Designing a nanobody against UPF0235 protein CRD36_13150

The target is CRD36_13150, a UPF0235 protein from Alphaproteobacteria, or possibly one domain of it. The site combines its N-terminal strand, a nearby loop and strand, and a helix near its C-terminus.

Target sequence: MPLTPQEKGVRLAIRLTPKASKNGFGAVEQTADGGAQVKAYVTTVPEDGKANKSLIKLLSKALKIPASQISVASGQTNRNKQILFDGAPDELMRRLGHWIEDLTP

Starting nanobody: DVQLQESGGGSVQAGGSLTLSCTASGLISSSNPFGWYRQAPGKERELIATIVDPRSIFYKDSVQGRFIITRDNTGDNTKSTVTLQMNRLKPEDTAVYYCNTYNLRTLPDTWGQGTRVTVSS

Every structure and outcome here is a computed prediction, and none has been measured in the laboratory. Numbering is sequential along each chain rather than by an antibody scheme. Residues belong to the nanobody unless marked as the target's.

1. Problem: What does L104→F/L107→Y, in CDR3, do to the starting design? Solution: It is predicted to improve binding. L104 lies against target M1 and M93, and the larger phenylalanine extends that packing to target G97, H98 and E101, though a backbone hydrogen bond to target H98 goes. L107 has no steady partner, whereas tyrosine rests on target R94 and hydrogen-bonds to it. Either ring, or both, may help by covering more of the helix. This variant becomes the current lead.

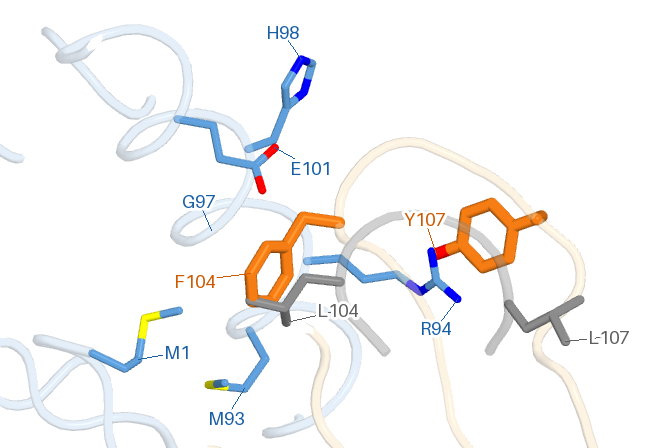
L104→F/L107→Y beside target M1, M93, R94, G97, H98 and E101, with old side chains gray, new ones orange and target residues blue. These views use one predicted model apiece and draw its polar contacts as dashes; the text follows the consensus of the predictions, so the two can differ.

2. Problem: How does N103→D, in CDR3, compare with the current lead? Solution: It ranks lower and is dropped. The backbone of N103 hydrogen-bonds to target R94, while aspartate only grazes that residue. An acid placed near an arginine does not necessarily form a salt bridge.

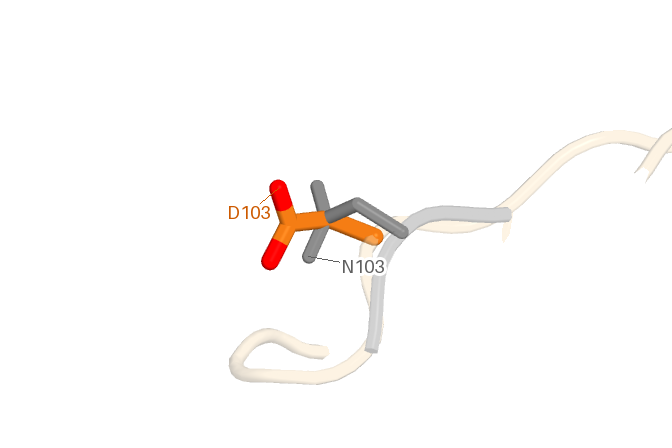
N103→D, with no target residue near enough to draw.

3. Problem: What follows from S56→G/F58→P/N103→R/F104→N, across CDR2 and CDR3? Solution: The variant comes out behind in the prediction. Glycine loses the hydrogen bond from S56 to the target L3 backbone, and arginine loses the one from N103 to target R94. Proline meets target T4 and Q6 instead of P5, Q6 and E7, and N104 merely brushes target E101. The pose shifts, and no single mutation can be blamed.

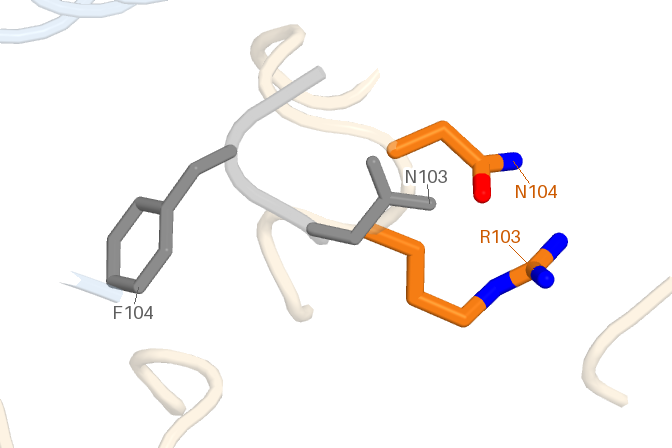
F104→N and N103→R, with the old binder laid onto the new pose and no target residue near enough to draw.

4. Problem: Where does D53→E/S56→W/I57→E/Y102→H, mostly in CDR2, rank? Solution: Far lower than the current lead. There, D53 and S56 hydrogen-bond to the target backbone at M1 and L3, I57 skims target T4, and Y102 leans on target R94. The variant cannot be placed reliably, so crowding by tryptophan is only a guess.

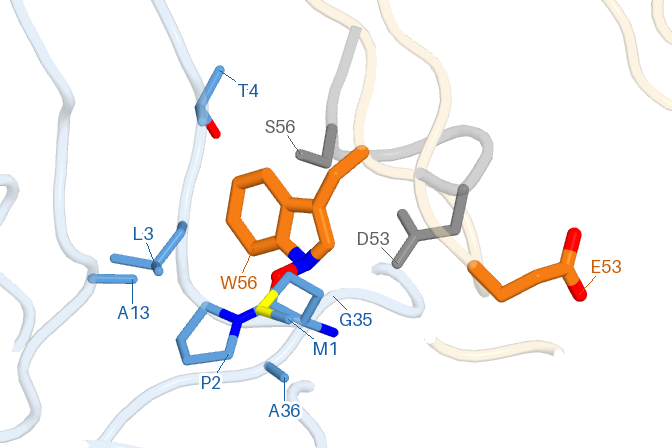
S56→W and D53→E near target M1, P2, L3, T4 and G35.

5. Problem: What is the effect of V52→H in CDR2? Solution: It is predicted to be harmful. Valine sits against target M1, but histidine finds no lasting contact. Elsewhere, D61 gains contact with target E7 while F104 leaves target H98. The larger polar ring probably fits poorly beside the methionine.

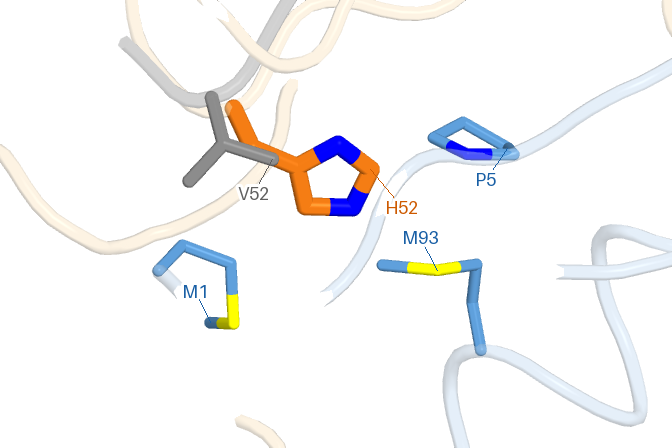
V52→H with target M1, P5 and M93.

6. Problem: How does T50→N/Y107→R, in CDR2 and CDR3, fare? Solution: It is predicted to be neutral, and the current lead stays. Position 50 loosens its contact with target P5. Arginine replaces the tyrosine's bond to target R94 with a nearby like charge, and the backbones of N103 and T106 lose their bonds to that residue too. The contacts do not explain why this costs so little.

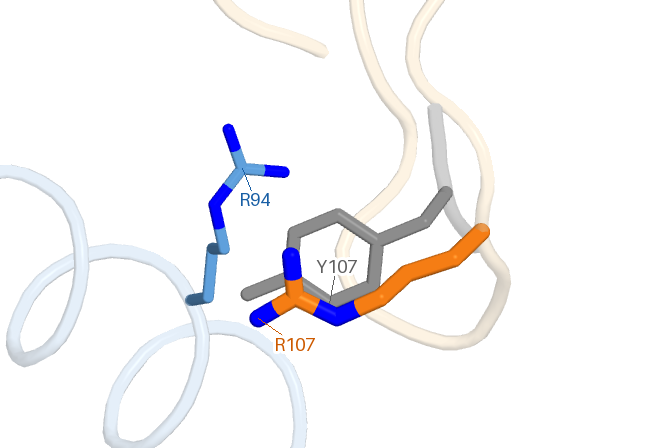
Y107→R next to target R94.

7. Problem: What comes of T50→Y/R55→I/S56→G/R105→L, in the same loops? Solution: It is predicted to impair binding severely, and no dependable pose emerges. In the current lead, T50, R55 and S56 meet target P5, G35 and L3 respectively. R105 hydrogen-bonds to target H98 and forms salt bridges with target E101 and D102. Leucine can do neither, which may account for part of the loss.

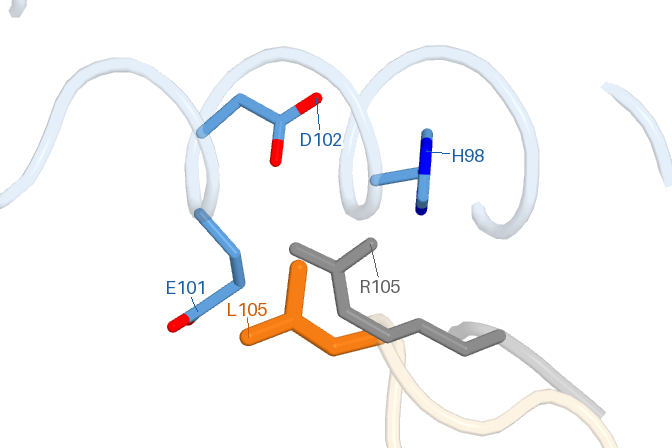
R105→L with target H98, E101 and D102.

8. Problem: What about V52→S/R55→K/I57→L in CDR2, together with F104→L in CDR3? Solution: The variant ranks about level and is not kept. In a shifted pose, S52 bonds to the target L3 backbone, K55 pairs with target D33, and the L57 backbone bonds to target R11. Meanwhile, L104 retains only target M1 and G97, and D53 and S56 lose their bonds to the target backbone. Gains and losses plausibly cancel.

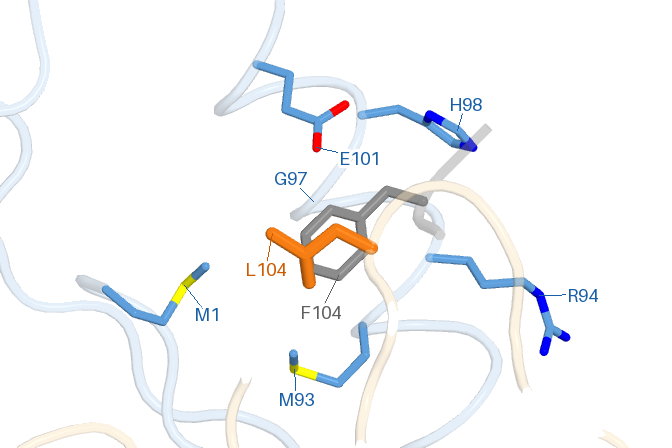
F104→L among target M1, M93, R94, G97, H98 and E101.

9. Problem: How does the prediction respond to V52→D/T106→V, in CDR2 and CDR3? Solution: The variant comes out far behind, with no trustworthy pose. Aspartate puts a charge where valine touches the nonpolar target M1, which could be costly. T106 bonds to target R94 through its backbone, which valine could also do, but neither mutation is tested alone.

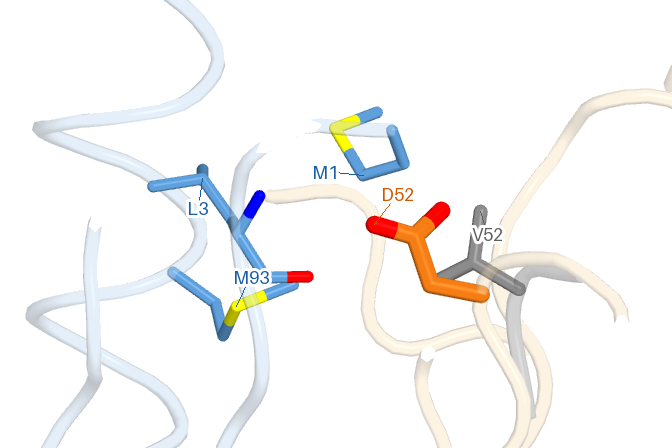
V52→D near target M1, L3 and M93, with the variant laid onto the earlier design's pose.

10. Problem: What happens with P33→Y/F58→P, in CDR1 and CDR2? Solution: The pair is predicted to be strongly deleterious, leaving the pose uncertain. P33 only just reaches target M93, and tyrosine may be too bulky there. Proline also removes the ring that F58 lays across target P5, Q6 and E7, and may distort the local backbone.

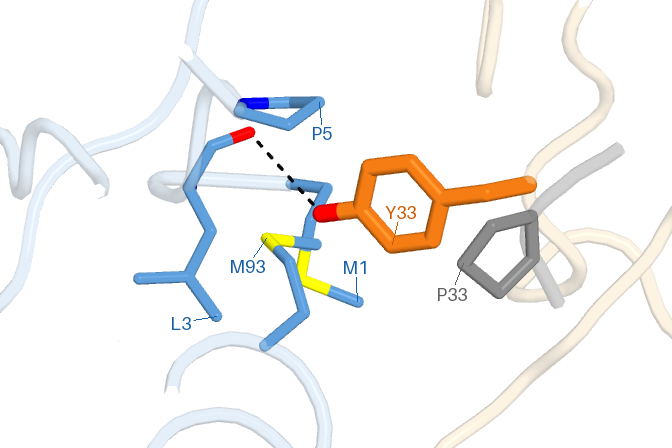
P33→Y with target M1, L3, P5 and M93.

11. Problem: How does R55→N/Y102→Q/T106→H/D109→E, mostly in CDR3, compare? Solution: It ranks far lower. In the current lead, R55 touches target G35, while Y102, T106 and D109 converge on target R94 through packing, a backbone hydrogen bond and a salt bridge. Disturbing that cluster is a plausible cause, but the variant gives no reliable structure to check.

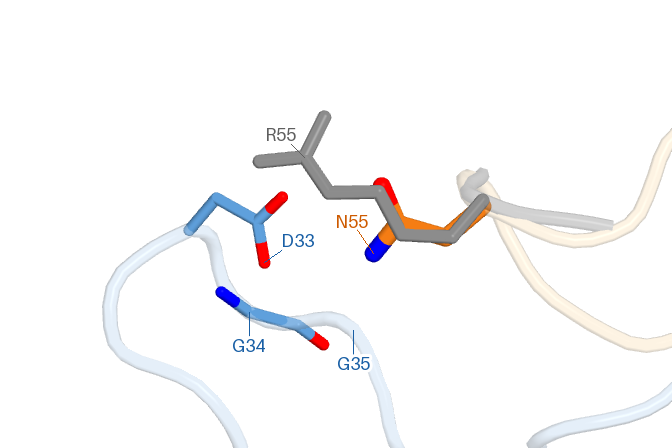
R55→N beside target D33, G34 and G35.

12. Problem: What does R55→M, in CDR2, do alone? Solution: It is predicted to be harmless, with no gain, so the current lead stands. Methionine rests on target D33 instead of G35. As the pose shifts, P33 picks up target M1 and P5, while D53 and S56 release the target backbone. The arginine's charge appears dispensable.

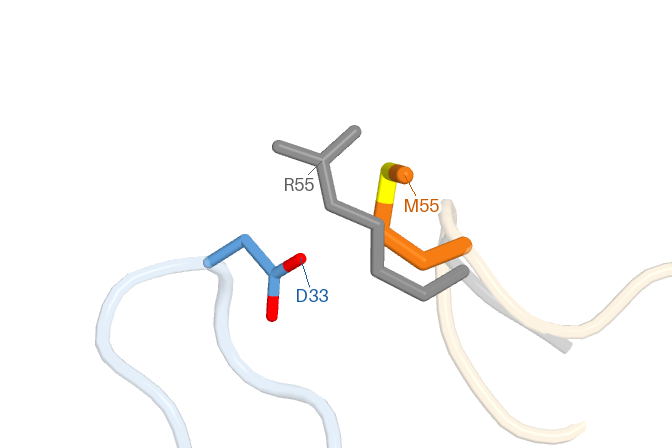
R55→M by target D33, with the old binder laid onto the new pose.

13. Problem: And what does R55→Y do at the same position? Solution: It comes out ahead in the prediction. Where arginine touches only target G35, tyrosine lies along target D33, G34 and G35 and hydrogen-bonds to the target D33 backbone. Glycines leave the main chain exposed, which likely suits a flat ring with a polar tip. The mutation is carried forward into the current lead.

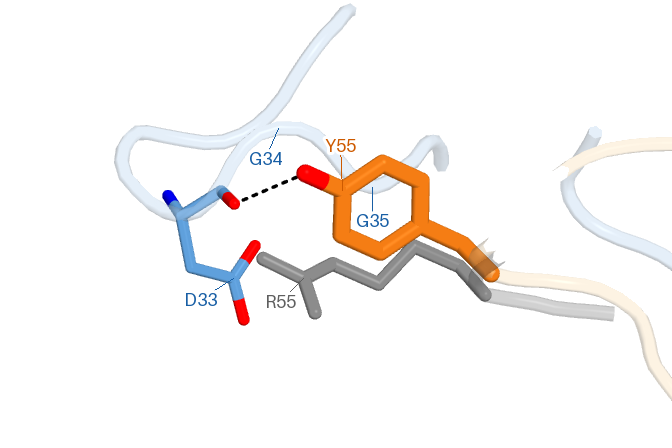
R55→Y beside target D33, G34 and G35.

14. Problem: How does P33→L/F58→Y/Y107→L/P108→A, spanning all the CDRs, fare? Solution: It is predicted to be strongly beneficial and becomes the current lead. L33 settles against target M93, which proline scarcely reaches. Y58 keeps target P5 and Q6, adds target P89 and hydrogen-bonds to target E7. Position 107 moves from target R94 to H98, while position 108 has no steady contact either way. Elsewhere, S31 bonds to target E101, and framework Y37 and L47 engage target D90, although K60 loses its salt bridge to target E7. Wider coverage of the helix may explain the gain, but the credit cannot be divided among the mutations.

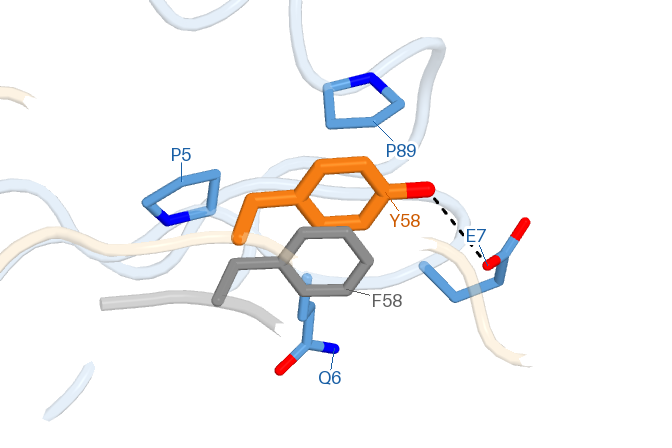
F58→Y with target P5, Q6, E7 and P89.

15. Problem: What results from S31→T/I57→K/F104→Y/D109→E, also spread over the CDRs? Solution: The variant ranks lower. T31 still bonds to target E101, K57 stays at the fringe of target P5, and E109 still pairs with target R94. Y104 even adds a hydrogen bond to the target M93 backbone. These contacts do not account for the decline.

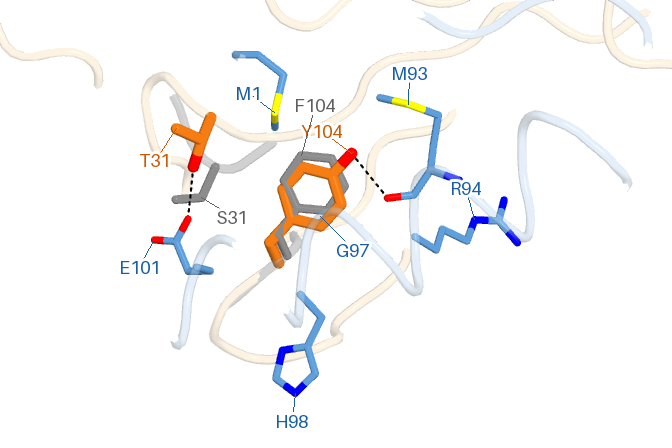
F104→Y and S31→T with target M1, M93, R94, G97, H98 and E101.

16. Problem: Where does L33→T/L107→N, in CDR1 and CDR3, land? Solution: Far behind in the prediction. Position 33 trades target M93 for P5, and position 107 trades target H98 for R94. The pose moves, separating S31 from target E101, and Y37 and L47 from target D90. One or both leucines probably help seat the nanobody on the helix in a way these smaller polar residues do not.

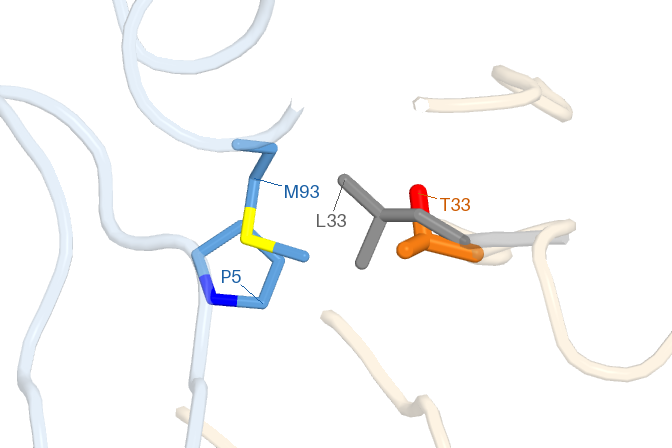
L33→T near target P5 and M93, with the old binder laid onto the new pose.

17. Problem: What is the effect of S31→M/D53→G, in CDR1 and CDR2? Solution: It is predicted to impair binding. Methionine touches target M1 and E101 but lacks the serine's hydrogen bond to the latter. Glycine gives up the bond to the target M1 backbone, and Y55 loses its bond to target D33 and its packing against target G34 and G35. A more flexible CDR2 may be partly responsible.

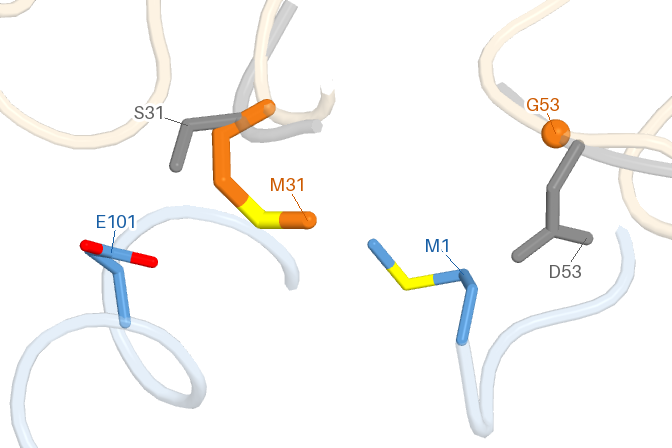
S31→M and D53→G with target M1 and E101.

The best design overall is variant 14, which ranks far higher than the start in the prediction. It accumulates P33→L/R55→Y/F58→Y/L104→F/P108→A, with position 107 back at its original leucine.

Final nanobody: DVQLQESGGGSVQAGGSLTLSCTASGLISSSNLFGWYRQAPGKERELIATIVDPYSIYYKDSVQGRFIITRDNTGDNTKSTVTLQMNRLKPEDTAVYYCNTYNFRTLADTWGQGTRVTVSS

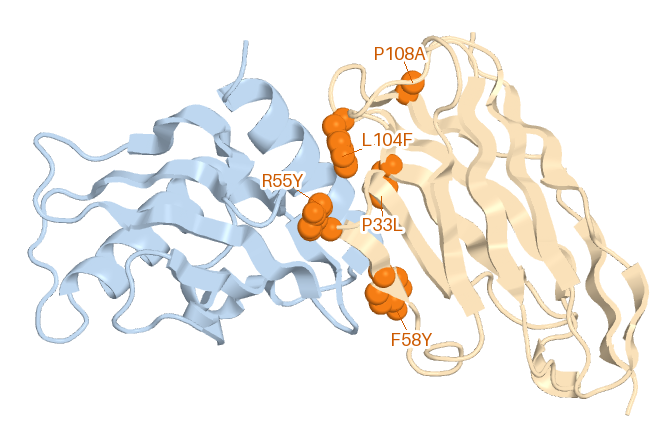
The whole final complex, with the target pale blue, the binder pale orange and side chains that differ from the start as orange spheres.

On the target's helix, the predictions favor nonpolar packing bordered by polar partners. F104 spreads from target M1 across M93 and along the helix, L33 meets target M93, and L107 meets target H98. Around them, S31 and the positive R105 engage target E101, Y37 and L47 engage target D90, and N100, Y102 and the negative D109 surround target R94.

Along the target's strands and loops, the predictions favor tyrosines at 55 and 58, which both pack and hydrogen-bond, a small uncharged residue at 52, and short polar side chains at 53 and 56 to bond with the target backbone. Only the gain from Y55 is isolated by a single mutation, so the other preferences are less certain.

They disfavor histidine at 52 and aspartate at 103. On the evidence of combined mutations, they also argue against an acid at 52, proline at 58, glycine at 53 or 56, loss of the charge at 105, and small polar replacements for the leucines at 33 and 107.